Scientist: The starting design is a 69-residue minibinder with this sequence: GWIRISADPYRLEIVIQVRSERIFERLVAMFKELRKRLINHYVIIHKARMKDKDGNPVFEVIVDIYKKN

Its target is phosphoinositide phospholipase C from Panagrolaimus, or possibly one domain of it: MVALNYQTPDLPMRLNQGKFLANGGCGYILKPAYLMDPNFCYKDPETLNGKNFPINLKVEIIAGRHLYRADQSKGICSPSIKVEIIGLPFDDKSFRSTSINSNGLNPLWQETFEFEILCPEMALLRFHVEDGDYVGAKMDPFIGQAIFPIDCLRGGYRSVPLLNQSAEPQELAALLVHLEFQ

How does the binder sit?

Colleague: Its third strand pairs with a target strand through backbone hydrogen bonds to Thr112, Glu114 and Glu116. Side chains from its third and fourth strands cover target Lys93, Phe95 and Phe113, while binder Tyr42 and Tyr66 rest on target Pro45. All structures and outcomes here are computed, not measured.

Scientist: Would the binder substitution p.Tyr66Lys be a gain or a loss for binding?

Colleague: A large predicted loss. Binder Tyr66, on the fourth strand, lies against target Pro45 and Phe90, and with lysine there is no reliable bound pose. That nonpolar patch probably needs a broad ring, which a flexible, charged chain cannot imitate.

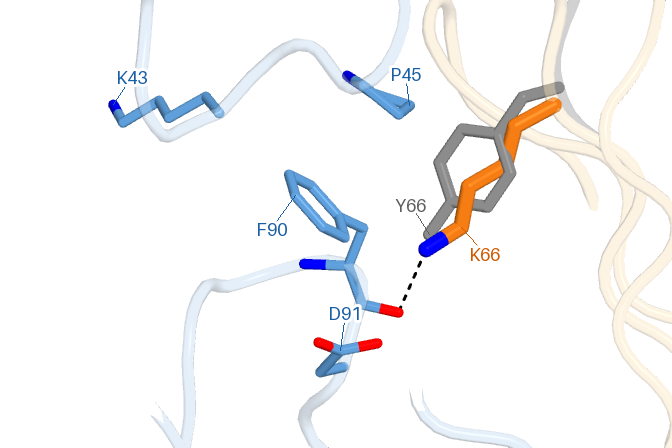
The p.Tyr66Lys site, with the old side chain gray, the new one orange, and target Lys43, Pro45, Phe90 and Asp91 blue. Dashes in these pictures mark polar contacts in a single prediction; some don't hold up in repeat predictions, and the text doesn't count them.

Scientist: Is p.Ala48Glu a favourable change?

Colleague: No, it is predicted to be strongly unfavourable. Binder Ala48, on the third strand, nestles against target Phe95 and Phe113, and the variant cannot be placed with confidence. Glutamate is probably too large and too charged for that aromatic surface.

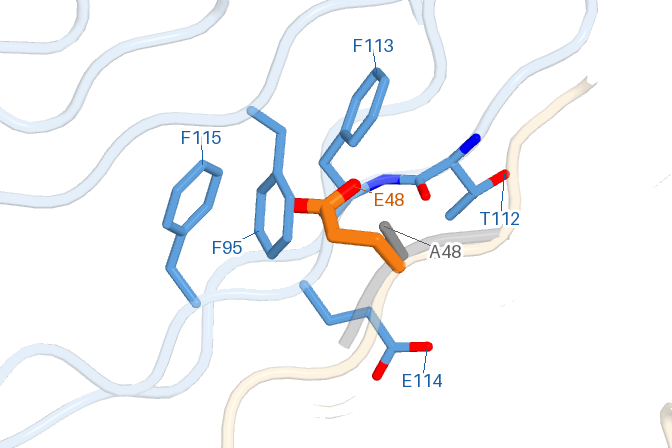
The p.Ala48Glu variant laid onto the earlier pose, near target Phe95, Phe113 and Phe115.

Scientist: Does p.Glu13Ile help or hurt?

Colleague: It hurts predicted binding badly. Binder Glu13, on the second strand, forms a salt bridge with target Lys93, while isoleucine leaves the docking uncertain. A branched hydrophobic side chain may suit this polar spot poorly.

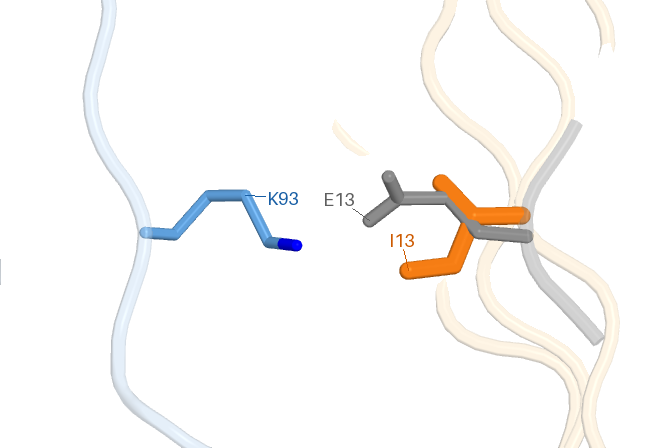
The p.Glu13Ile variant laid onto the earlier pose, beside target Lys93.

Scientist: Give a verdict on p.His46Asn: tighter, looser or the same?

Colleague: Tighter, as modelled, so this variant becomes the incumbent, the design that further substitutions build on. Like histidine, asparagine at this third-strand position touches target Lys93 and Phe95 and hydrogen-bonds to the Glu116 backbone, but it gives up packing against Phe115 and Glu116. Binder Ile44 also leaves target Glu116, while binder Lys51 gains a backbone hydrogen bond to target Glu111. A smaller, neutral side chain may let the strands settle together better.

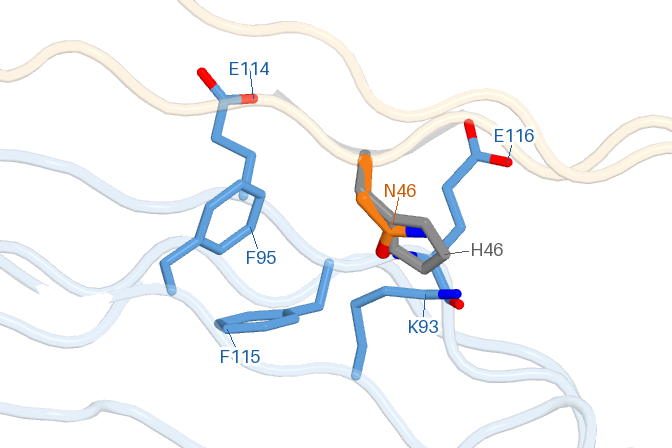
The p.His46Asn site, with target Lys93, Phe95, Phe115 and Glu116.

Scientist: True or false: p.Tyr66Val makes it a weaker binder.

Colleague: True, it is predicted to be much weaker than the incumbent. Valine still touches target Pro45 but no longer reaches Phe90. Binder Tyr42 also loses target Glu46, though binder Ile44 regains target Glu116. Taken with the lysine result, this suggests that the site needs the ring's reach as well as hydrophobicity.

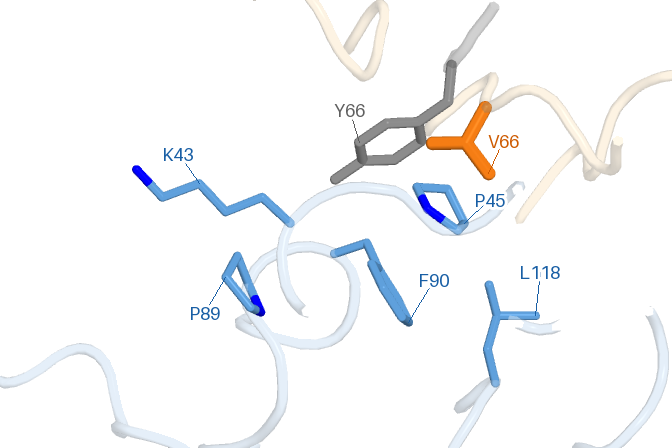
The p.Tyr66Val site, with target Pro45, Pro89, Phe90 and Leu118.

Scientist: Is it true that p.Tyr42Lys would impair recognition of the target?

Colleague: True, predicted recognition is impaired. Binder Tyr42, on the third strand, spans target Pro45 and Glu46, whereas lysine keeps only Pro45 and forms no salt bridge with the glutamate. A flat ring seems more useful here than a complementary charge.

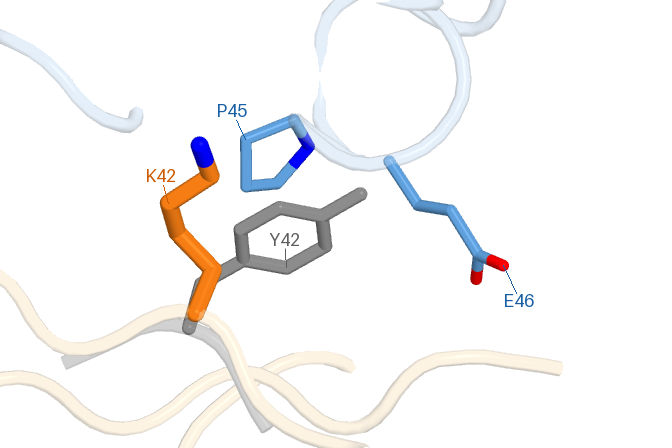
The p.Tyr42Lys site, with target Pro45 and Glu46.

Scientist: Would p.Arg4Lys be a gain or a loss?

Colleague: A predicted loss. Neither side chain at this first-strand position makes lasting contact with the target, so the contacts do not explain it.

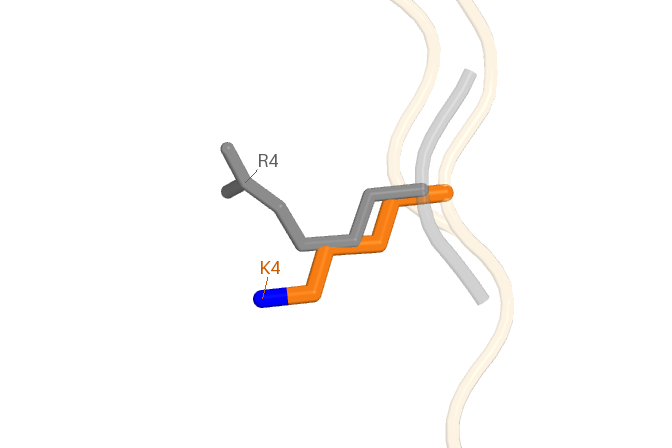
The p.Arg4Lys site, with no target residue near enough to draw.

Scientist: Could you say whether p.Glu60Ile is favourable?

Colleague: Yes, it is favourable in the prediction, and it joins Asn46 in the incumbent. Both side chains, on the fourth strand, touch target Phe95. Binder Met50 gains contact with target Ser97, while binder Lys51 loses its hydrogen bond to the target Trp109 backbone. The benefit may come from removing a negative charge beside an aromatic ring.

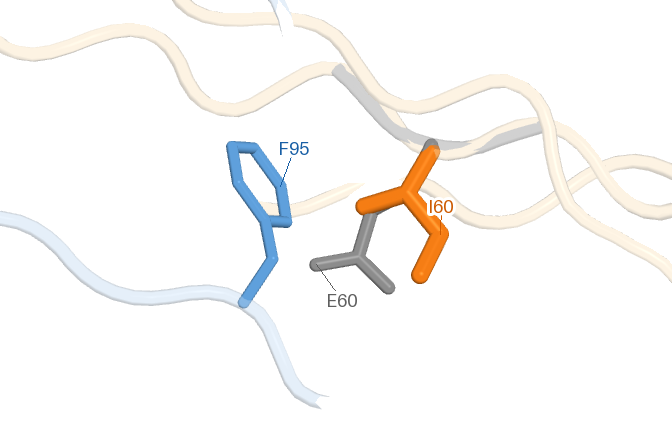
The p.Glu60Ile site, with target Phe95.

Scientist: Does p.Met50Ile help or hurt?

Colleague: It hurts computed binding greatly. Binder Met50, on the third strand, touches target Ser97, Glu111 and Phe113, and isoleucine loses Ser97. Binder Lys51 gains hydrogen bonds to target Thr98 and Trp109, but these do not compensate. Methionine's long, unbranched chain probably follows this surface better.

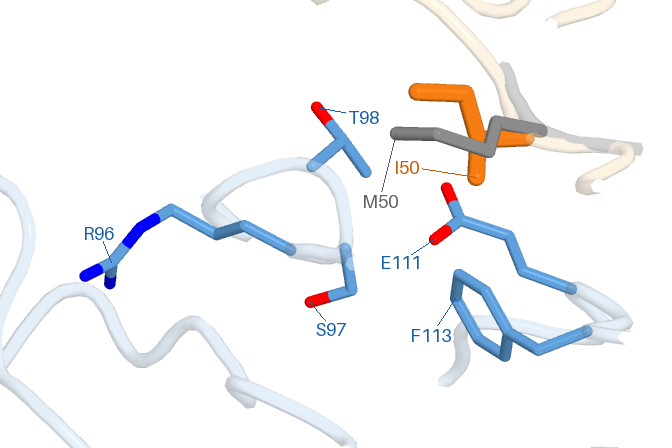
The p.Met50Ile site, with target Ser97, Thr98, Glu111 and Phe113.

Scientist: Your verdict on p.Lys47Glu: tighter, looser or the same?

Colleague: Far looser, by prediction. Binder Lys47, on the third strand, holds target Glu114 through backbone pairing, packing and a salt bridge. The variant has no dependable pose, plausibly because reversing the charge turns attraction into repulsion in the middle of the paired strands.

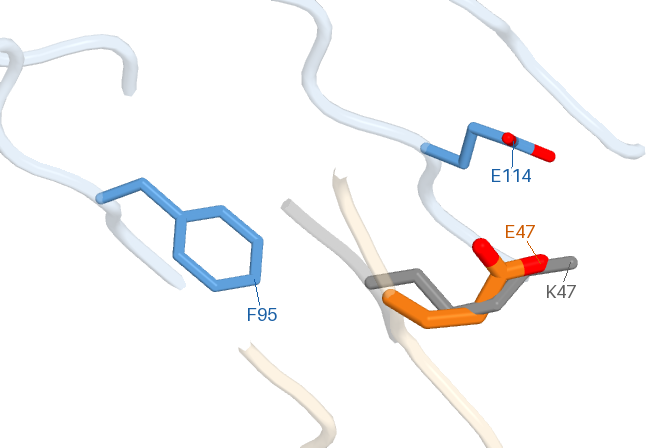
The p.Lys47Glu variant laid onto the earlier pose, with target Phe95 and Glu114.

Scientist: True or false: p.Ile60Arg weakens binding.

Colleague: False; predicted binding barely shifts, and the incumbent keeps Ile60. Arginine also lies against target Phe95. Nearby, binder Met50 loses target Ser97 and Glu111, binder Lys51 rearranges its contacts, and binder Asp52 gains a backbone hydrogen bond to target Thr98. Avoiding a negative charge here may matter more than being hydrophobic.

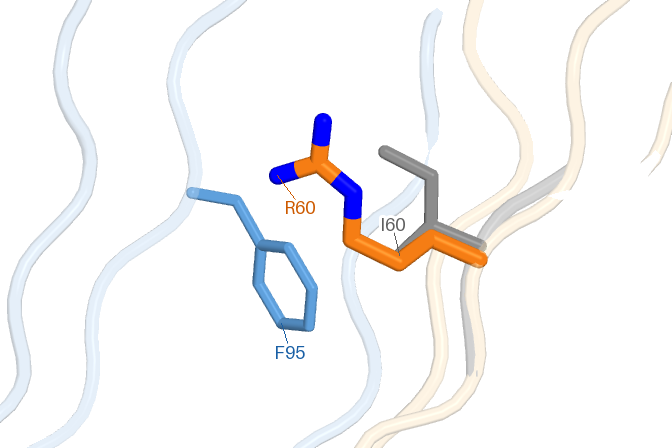
The p.Ile60Arg site, with target Phe95.

Scientist: Suppose I say p.Asn46Asp would impair recognition. True?

Colleague: True, modelled recognition is severely impaired. Aspartate keeps asparagine's contacts, adding a salt bridge to target Lys93 and packing against Phe115, but binder Ile60 loses target Phe95. Partly burying a charge among aromatic rings may cost more than the salt bridge returns.

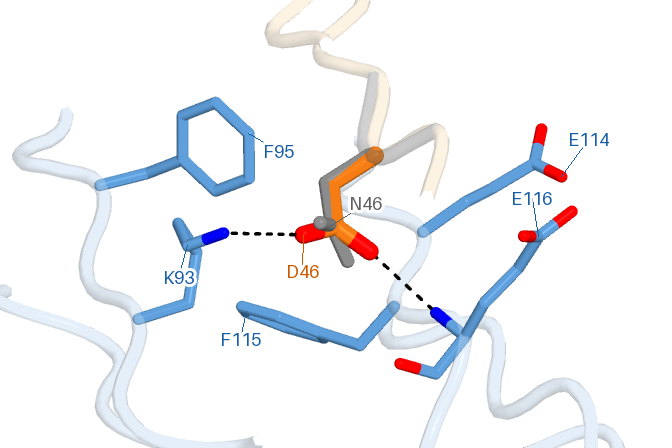
The p.Asn46Asp site, with target Lys93, Phe95, Phe115 and Glu116.

Scientist: Is p.Lys68Tyr a gain or a loss?

Colleague: A loss in computed binding. Both residues touch target Glu46 from the binder's terminal loop, while binder Ile60 loses target Phe95 in the variant. Lysine's positive charge may suit the glutamate better, although no salt bridge appears.

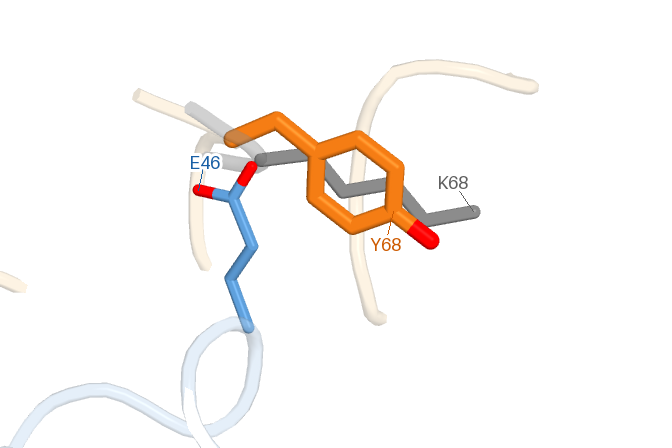
The p.Lys68Tyr site, with target Glu46.

Scientist: Would p.Arg49Glu be favourable?

Colleague: No, it is expected to be very unfavourable. Both residues pair with the target Thr112 backbone from the third strand, so direct contacts do not explain it. Repulsion from target Glu114 is plausible, since the arginine forms a salt bridge with it in the starting design, though not in the incumbent.

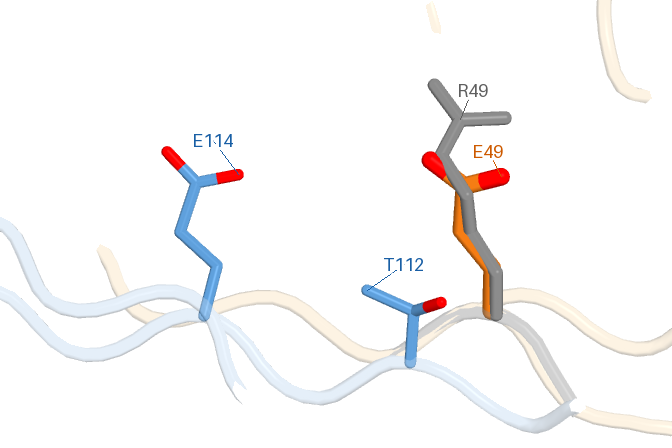
The p.Arg49Glu site, with target Thr112 and Glu114.

Scientist: Does p.Tyr10Phe help or hurt?

Colleague: It hurts predicted binding. In the incumbent, this loop tyrosine touches target Lys43, and phenylalanine adds Cys41 and Asp44. The extra contact does not account for the decline, but the hydroxyl may suit these polar surroundings.

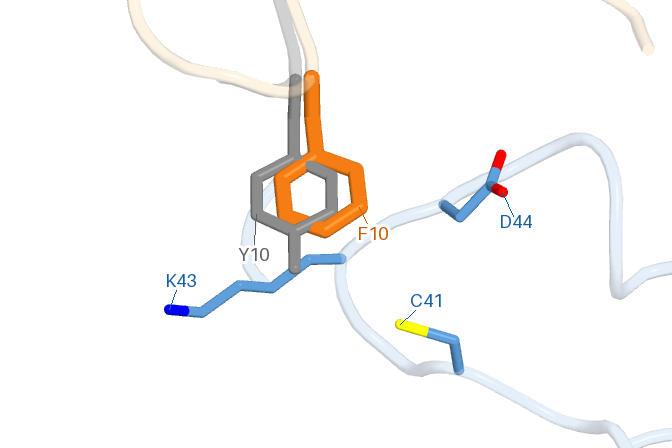
The p.Tyr10Phe site, with target Cys41, Lys43 and Asp44.

Scientist: Tighter, looser or the same for p.Glu13Gln?

Colleague: About the same, as modelled, so binder Glu13 stays. Glutamine gives up the salt bridge and only grazes target Lys93. The bridge therefore looks dispensable, and isoleucine's trouble here more likely reflects its shape or lack of polarity.

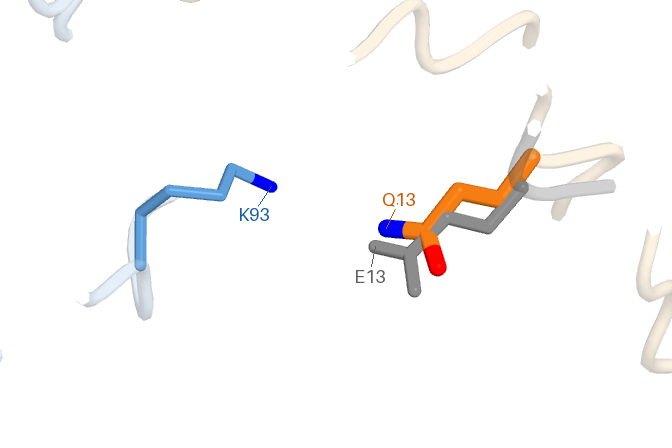
The p.Glu13Gln site, with target Lys93.

Scientist: Is it true that p.Ile45Gln would impair recognition?

Colleague: True, predicted recognition falls sharply. Binder Ile45, on the third strand, makes a backbone hydrogen bond to target Glu116, and the variant finds no convincing pose. Glutamine could make the same bond, so the cause may be indirect: beta-branched isoleucine favours strands and may support the binder's fold.

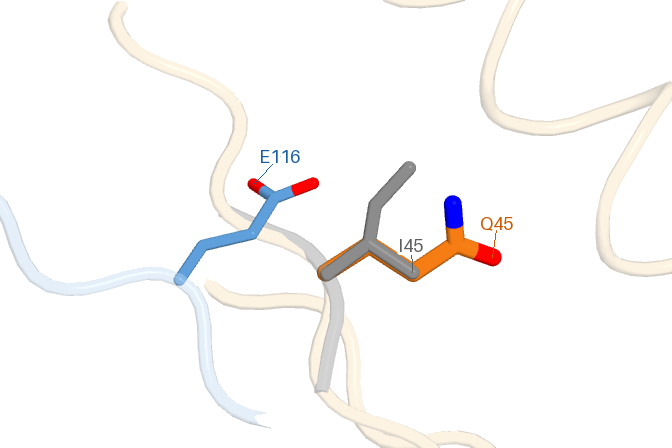
The p.Ile45Gln variant laid onto the earlier pose, beside target Glu116.

Scientist: Which design is best overall?

Colleague: The one carrying p.His46Asn and p.Glu60Ile. It is predicted to bind far better than the start, with a confidently modelled interface. Its sequence is: GWIRISADPYRLEIVIQVRSERIFERLVAMFKELRKRLINHYVIINKARMKDKDGNPVFIVIVDIYKKN

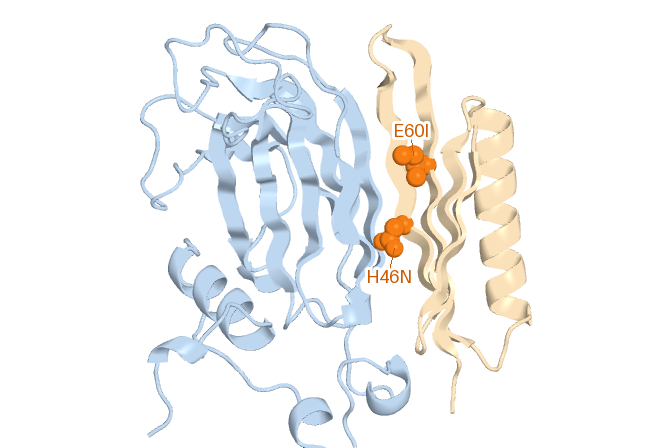
The whole final complex, with the target pale blue, the binder pale orange, and the side chains from p.His46Asn and p.Glu60Ile as orange spheres.

Scientist: What does this target want from a binder?

Colleague: The predictions favour a binder strand paired along target residues 111 to 116. On that strand they prefer strand-forming Ile45, compact and neutral Asn46, small Ala48 against the target's phenylalanines, and long, flexible Met50, with positive Lys47 and Arg49 near target Glu114.

Around it, they favour the rings of binder Tyr42 and Tyr66 on target Pro45, with Tyr66 also reaching target Phe90. Binder position 60 accepts isoleucine or arginine, position 13 accepts polar glutamate or glutamine, and Arg4, Tyr10 and Lys68 are best kept.

They argue against acidic side chains at binder positions 46 to 49 and 60, and against replacing the tyrosine rings with lysine or, at position 66, valine. An added contact or salt bridge does not by itself mean better predicted binding.